# Designing a minibinder for a bacterial acetyltransferase

The target is a bacterial protein of the acetyltransferase family.

Target sequence: MWSLLESFYNEGHVVRAIYLDEEAVGFFMWVHEGRDKVSIWRFMVDAKHQNKGIGRVALKLAIEEIKQAPNIKQIEICYNPTNPVAKPFYSQFGFEEVGLDEDGEDMLAIIEL

The starting binder, 87 residues long: PPEVRLRRWDFSEEKREAGAREVAELFQRLYRSQGYDVTVTYRIDEEGRVHLELRGREDALSEMREMGLIPLKILPKGNSVAIVVEQ

In silico complex, binder last:
């Protein structure tokens, strides 16, 4: 809730609904950090639509949209390091792990553009 | 065949009521699909900002906080919950 609300009223925050045809089934939120980096803060897909490839297609679309800004050199995402499906999922898109965040709770992974 | 698309929610003055309703309905579906029997509602304040509030049984809200299955922020003002990223 807080991160979505902040995104609607903060510059540099981007929110996107994920649609399957006419149904909203998930969302993204990403944040521009400085001039050359985007960090994806939220990415969710409705559980009844998981394992149907929707998340994979949606992330590909998000990366393509982020790349339309010509100055972006990094895309970052974070995930729980104990989640066994997150690392193989994100690595398919070229995300490489770079270490834990400041709190030591989430793994950070980056695509260099 | 089904098509996946990314779209913006439109919170312009003319469309923010419909956009806020759509966001609240989506988050309610996302939480219920995870097994949490909660209701998400919205209100629009005098400045035109959209506010989302999460309501449910205290045991469900406490479990969501306690288990950490969804990284959640708890608002001091009651039963609001932050949404987490999933794959």
């Amino acid at each position: 809730m807080w991160s979505l609300l902040e995104s609607f009223y903060n510059e540099g925050h981007v929110v996107r609904a994920i649609y399957l045809d006419e149904e909203a089934v998930g969302f993204f939120m990403w944040v521009h950090e400085g001039r050359d980096k985007v960090s994806i803060w939220r990415f969710m897909v409705d559980a009844k639509h998981q394992n149907k490839g929707i998340g994979r297609v949606a992330l590909k679309l998000a990366i393509e949209e982020i790349k339309q800004a010509p100055n972006i050199k990094q895309i970052e995402i974070c995930y729980n390091p104990t989640n066994p499906v997150a690392k193989p999922f994100y690595s398919q898109f070229g995300f490489e792990e770079v270490g834990l965040d400041e709190d030591g709770e989430d793994m950070l992974a980056i695509i260099e553009l | 065949p089904p098509e996946v698309r990314l779209r913006r929610w439109d919170f312009s003055e003319e469309k923010r009521e419909a956009g806020a309703r759509e966001v609240a309905e989506l988050f309610q579906r996302l939480y219920r699909s995870q097994g949490y029997d909660v209701t998400v509602t919205y209100r629009i304040d005098e400045e035109g900002r959209v506010h989302l509030e999460l309501r449910g049984r205290e045991d469900a809200l406490s479990e969501m906080r306690e288990m950490g299955l969804i990284p959640l922020k708890i608002l001091p003002k009651g039963n609001s919950v932050a949404i987490v990223v999933e794959q």

The site spans target strands carrying A17, Y19, F27, R42 and M44, along with neighboring helices and loops. All structures and outcomes here are computed rather than measured, with each substitution judged by how a predicted interface scores. Each variant is made from the current lead, initially the starting binder, and compared with it.

## Q to Y at position 34

Binder Q34, in the first helix, has no stable target contact. What does tyrosine do here?

The variant scores level with the current lead and is set aside. Y34 rests against target M44 and hydrogen-bonds to Q50 and the V45 backbone, without net benefit.

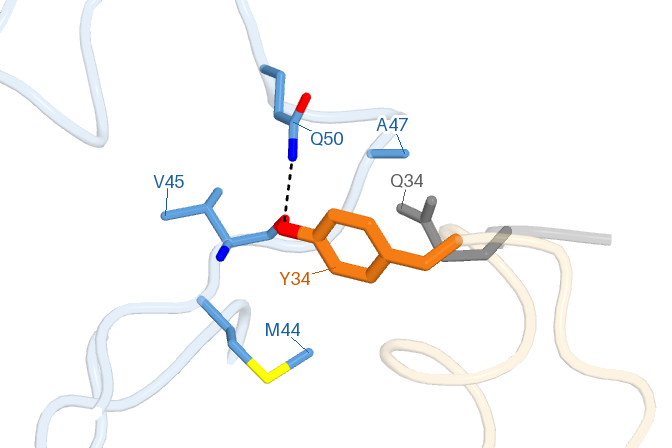
Q to Y at position 34, old side chain gray and new orange, with target M44, V45, A47 and Q50 in blue. Throughout, dashed lines are the polar contacts of just the one model drawn; a bond that most other predictions lack is treated as absent in the text.

## E to D at position 3, F to Y at 11, E to Q at 22

Binder E3 hydrogen-bonds through its backbone to target D21, F11 touches target F8, and E22 hydrogen-bonds to target Y19. How do three conservative substitutions fare?

The modelled interface deteriorates. No reliable pose emerges, so the loss cannot be traced to any one contact.

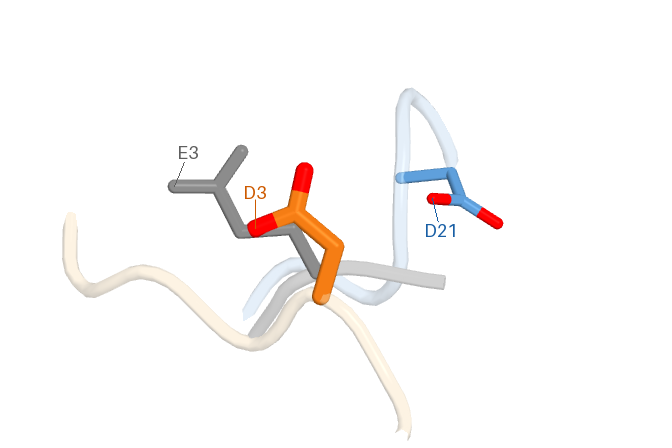
E to D at position 3, with target D21.

## F to E at position 11, V to F at 23, A to K at 82

Binder F11 meets target F8, while V23 and A82 graze target L4 and W2, respectively. What follows from replacing all three?

The calculation disfavors the variant and leaves its placement uncertain. Putting charges near aromatic target residues may be costly, but no substitution is tested alone.

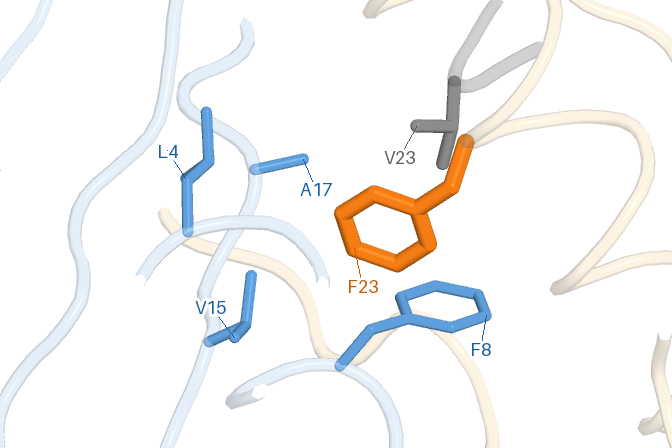
V to F at position 23, with target L4, F8, V15 and A17.

## I to L at position 83

Binder I83, in the fourth strand, lies against target F27. Does its isomer behave differently?

The score hardly moves, and isoleucine stays. The binder shifts so that L83 meets target R42 and M44, apparently an even trade.

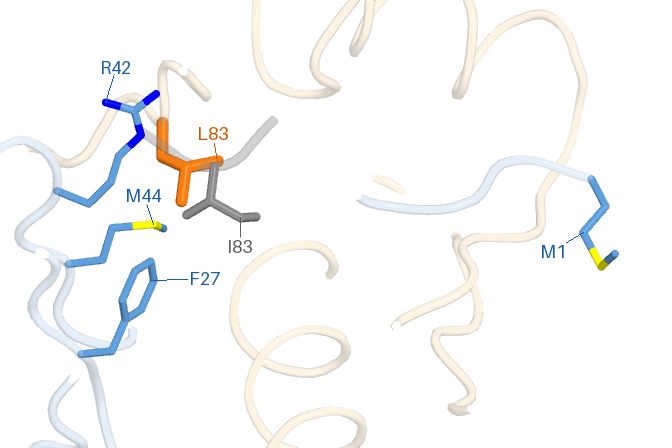
I to L at position 83, with target F27, R42 and M44.

## R to V at position 7

In the binder's first strand, R7 pairs backbones with target A17 and leans on target Y19. Does valine change matters?

It scores about the same and is not kept. Both contacts survive a shift in pose, suggesting that neither needs arginine's charge.

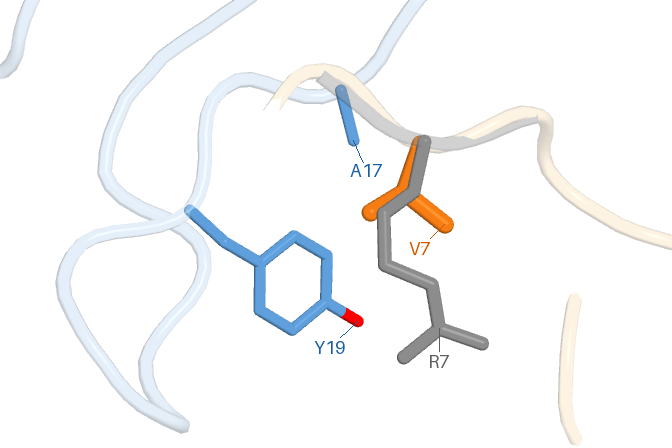
R to V at position 7, with target A17 and Y19.

## A to V at position 82

Binder A82, in the fourth strand, only brushes target W2. What does extra bulk do?

The calculation has no real preference, so alanine remains. V82 sits against target L4 in an altered pose.

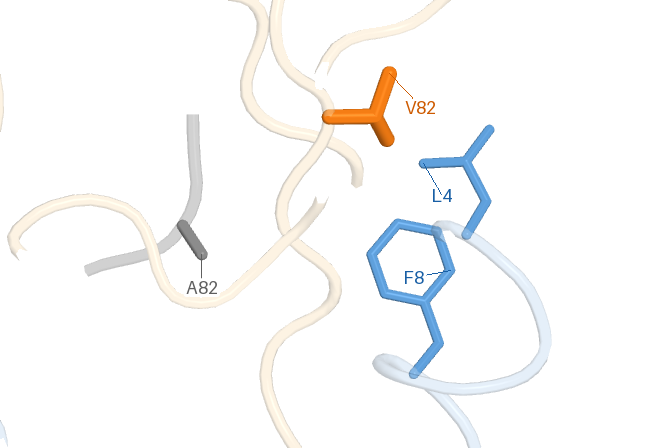
A to V at position 82, with target L4 and F8 and the old binder overlaid on the new pose.

## Y to F at position 31

Binder Y31, in the first helix, lacks a consistent target partner. What happens without its hydroxyl?

The modelled interface improves, and this variant becomes the current lead. The pose changes, bringing F31 against target L4 and binder F27 against target L5. These nonpolar leucines probably accommodate a plain ring more easily than one whose hydroxyl needs water or a hydrogen-bond partner.

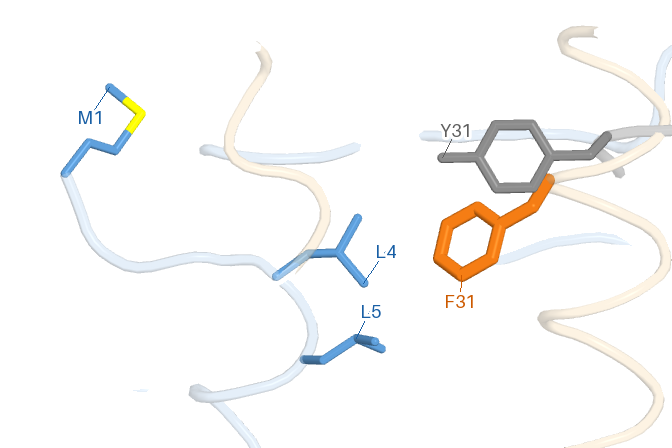
Y to F at position 31, with target M1, L4 and L5.

## K to L at position 73

Binder K73, in the second helix, makes no lasting target contact. How does leucine compare?

The two score alike, leaving the current lead in place. L73 only skims target W2, while binder E22 gains packing against target Y19.

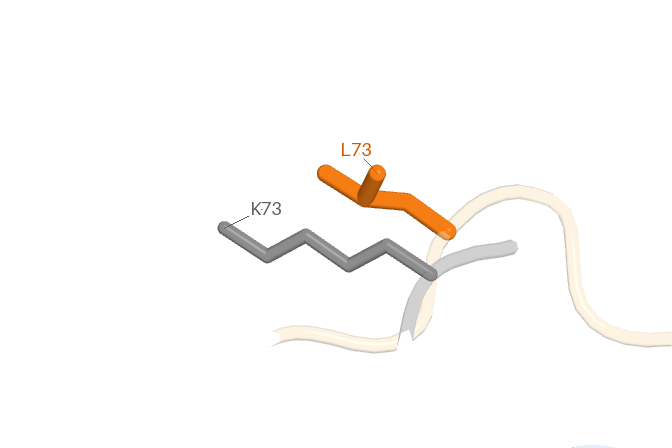
K to L at position 73, with no target residue close enough to draw.

## K to H at position 15, G to S at 19, K to L at 73

Binder K15 lies in a loop, G19 in the first helix and K73 in the second, none steadily touching the target. What comes of changing them together?

The variant scores above the current lead and replaces it. The binder repositions: its E22 gains packing with target Y19, its W9 and F11 leave target F8, and its F27 leaves target L4. None of the new residues holds a target contact, so the cause is unclear. L73 alone was neutral, which points to the other substitutions or the combination.

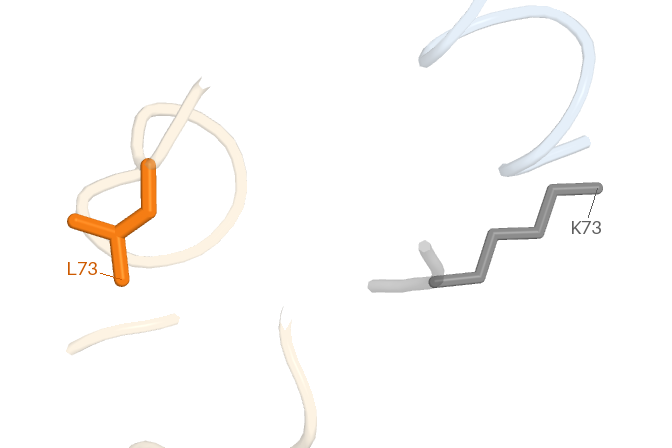
K to L at position 73, with the old binder overlaid on the new pose.

## N to D at position 79

Binder loop residue N79 grazes target E6. Does a negative charge matter here?

The modelled interface is essentially unaffected, and asparagine is retained. D79 has no persistent target contact.

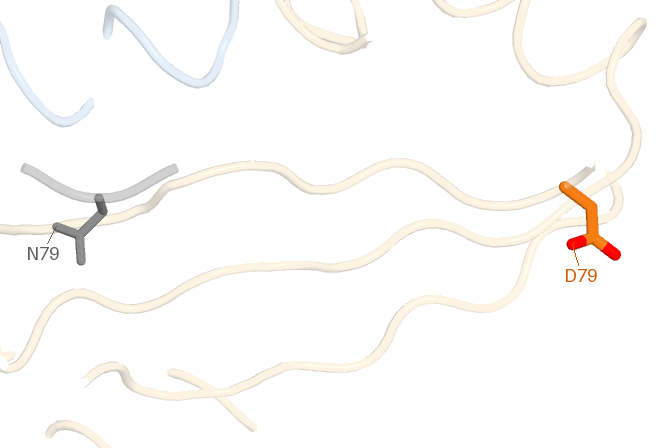
N to D at position 79, with the old binder overlaid on the new pose.

## L to E at position 72

Binder L72, in the second helix, rests on target R42. What does glutamate do beside this arginine?

The result is a near tie, so leucine stays. The pose moves, and E72 forms no stable salt bridge or other target contact.

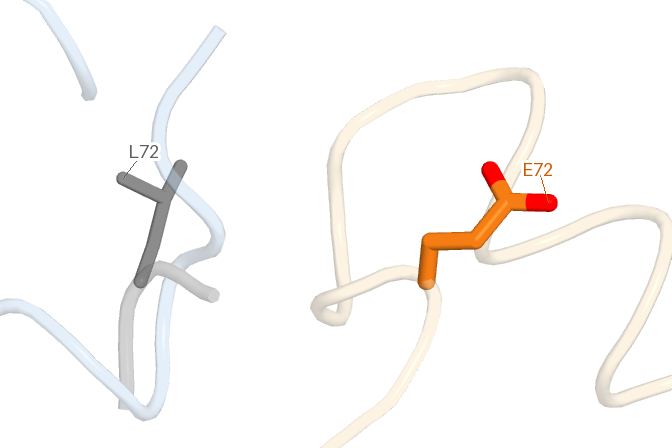
L to E at position 72, with the old binder overlaid on the new pose.

## R to E at position 8, F to V at 27, S to L at 33

Binder R8 lies against the like-charged target R16, binder F27 meets target F27, and S33 brushes target D46 and A47. How does this combination score?

It falls below the current lead. E8 only grazes target V15 and R16, V27 loses contact, and L33 remains peripheral. Lost aromatic packing may outweigh any relief of repulsion, though the effects are not separated.

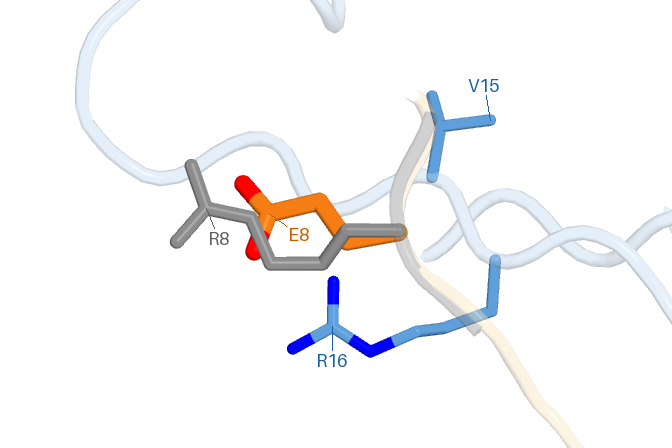
R to E at position 8, with target V15 and R16.

## P to D at position 2, E to Q at 22, I to S at 74

Binder P2 touches target L20, E22 engages target Y19 and A24, and I74 skims target V15. What is the effect of these substitutions?

The variant is disfavored by the calculation. In a shifted pose, D2 still touches target L20 but sits near the like-charged D21. Q22 keeps the hydrogen bond to target Y19 without the packing, S74 has no stable partner, and binder L30 leaves target V45. Any of these could contribute.

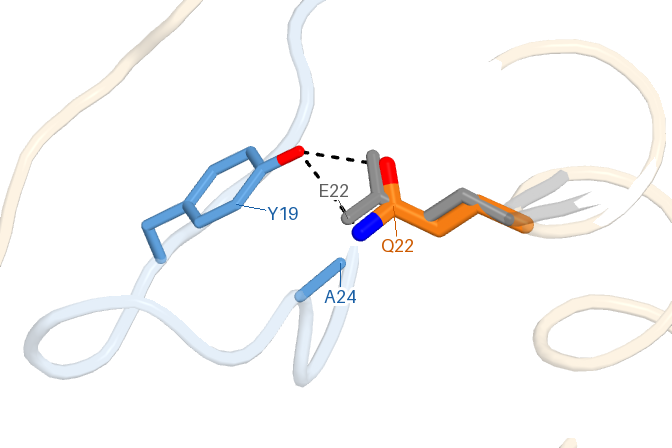
E to Q at position 22, with target Y19 and A24.

## K to L at position 77

Binder K77 sits in a loop without regular target contact. Does a nonpolar replacement register?

The score is little changed, and the substitution is dropped. L77 also finds no partner, although binder L75 now reaches target H13 and M29.

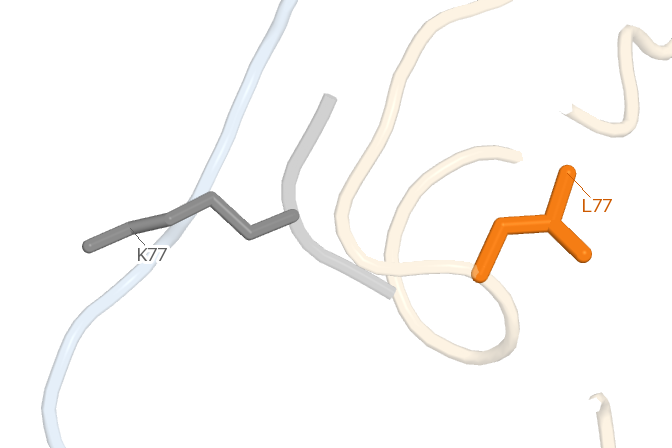
K to L at position 77, with the old binder overlaid on the new pose.

## L to F at position 26

Binder L26, in the first helix, covers target A24, V25 and G26. How does an aromatic ring fare there?

The modelled interface deteriorates sharply. F26 touches target A24, G26 and F27, but binder W9 loses target V15, and binder L30 loses target V45 and D46. The ring is probably too bulky this close to the target strand and props its neighbors away.

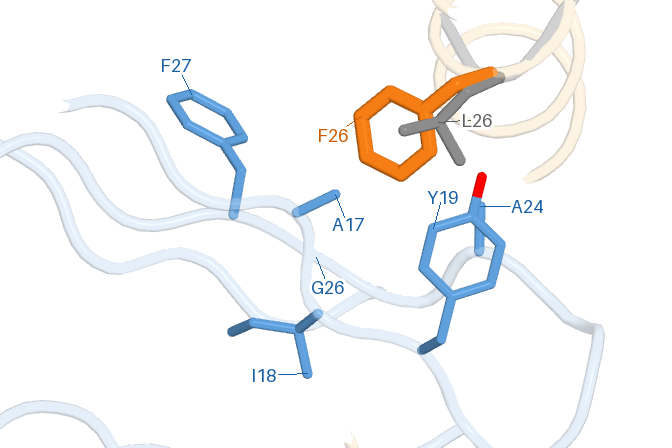
L to F at position 26, with target Y19, A24, G26 and F27 and the old binder overlaid on the new pose.

## P to L at position 71

Binder P71, in the second helix, has no steady partner on the target. What does leucine change?

The calculation strongly favors it, making this the current lead. L71 itself makes no stable target contact, but binder E66 gains a salt bridge to target R42, I70 meets target F27, and the L73 backbone hydrogen-bonds to target H13. Binder G68 gives up a backbone hydrogen bond to target R42. Proline disrupts helical hydrogen bonding, so removing it plausibly lets this helix settle against the target.

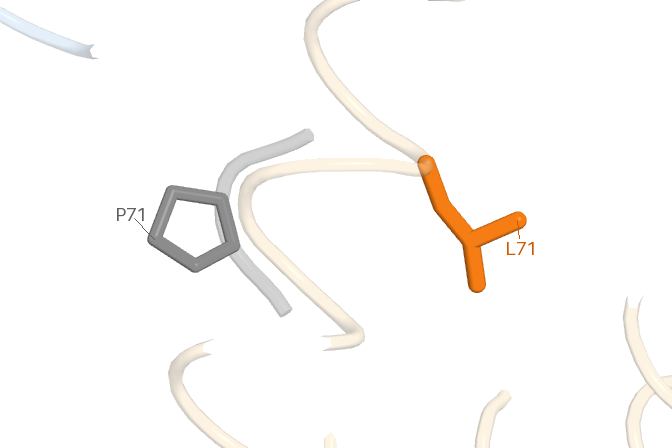
P to L at position 71, with the old binder overlaid on the new pose.

## L to I at position 30

Binder L30, in the first helix, spans target F27, M44, V45 and D46. Does moving its branch point matter?

The variant scores on a par with the current lead and is not adopted. I30 keeps only target M44 and D46, suggesting some tolerance in shape.

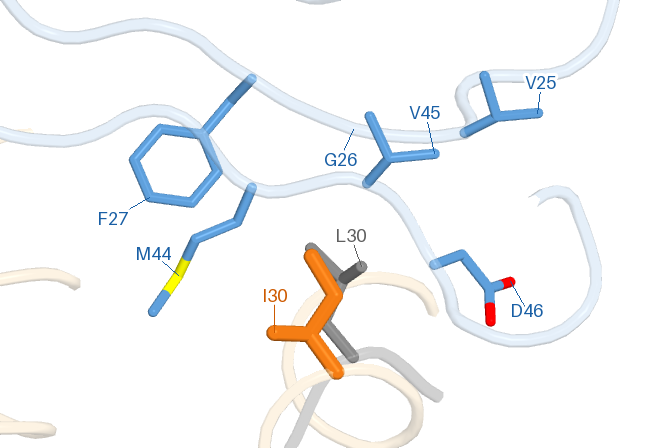
L to I at position 30, with target F27, M44, V45 and D46.

## W to S at position 9, R to A at 65, E to I at 66

Binder W9 covers target V15, A17 and F27, R65 has no firm contact, and E66 pairs with target R42. Where does this variant land?

It scores far below the current lead. S9 loses the tryptophan's contacts, I66 touches target R42 without a salt bridge, and binder L73 loses its hydrogen bond to target H13. New contacts, including a salt bridge from binder E63 to target R42, do not compensate. Removing the large ring is a likely cause, though not an isolated one.

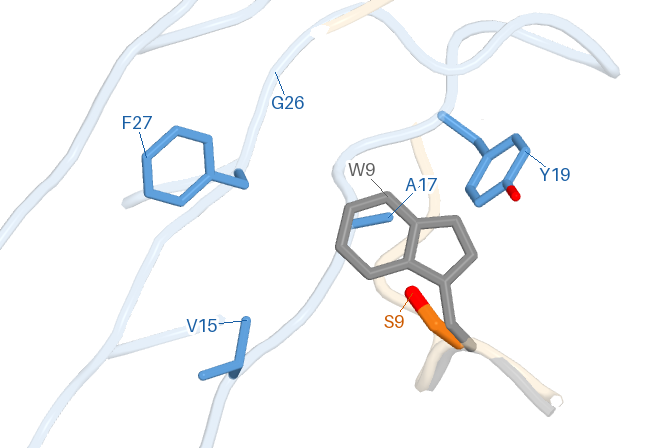
W to S at position 9, with target V15, A17 and F27.

## What this target wants from a binder

The best design is the variant that introduces P to L at position 71. It also carries Y to F at 31, K to H at 15, G to S at 19 and K to L at 73. Its interface is confidently predicted and scores far above the start.

Final sequence: PPEVRLRRWDFSEEHREASAREVAELFQRLFRSQGYDVTVTYRIDEEGRVHLELRGREDALSEMREMGLILLLILPKGNSVAIVVEQ

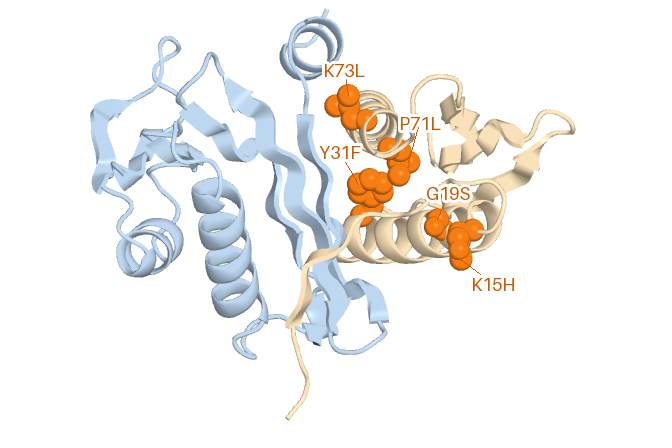
The final complex, target pale blue and binder pale orange, with side chains that differ from the start as orange spheres.

The predictions favor a binder strand that pairs its backbone with target A17, Y19 and D21, while nonpolar binder V4 and L6 pack against the target helix spanning I54 to A62. Aromatic side chains at binder positions 9 and 27 meet target F27, and aliphatic ones suit 26 and 30. Phenylalanine is preferred to tyrosine at 31.

Among polar contacts, binder E22 hydrogen-bonds to target Y19, and binder R7, R29 and E66 form salt bridges with target E22, D46 and R42, respectively. With leucine replacing proline at 71, the binder's second helix presents nonpolar L69, I70, L73 and I74 to the target.

The calculations argue against phenylalanine at 26. More tentatively, since these substitutions come in groups, they disfavor shrinking the aromatics at 9 and 27, replacing binder E22 with glutamine, or placing an acid at position 2 beside target D21.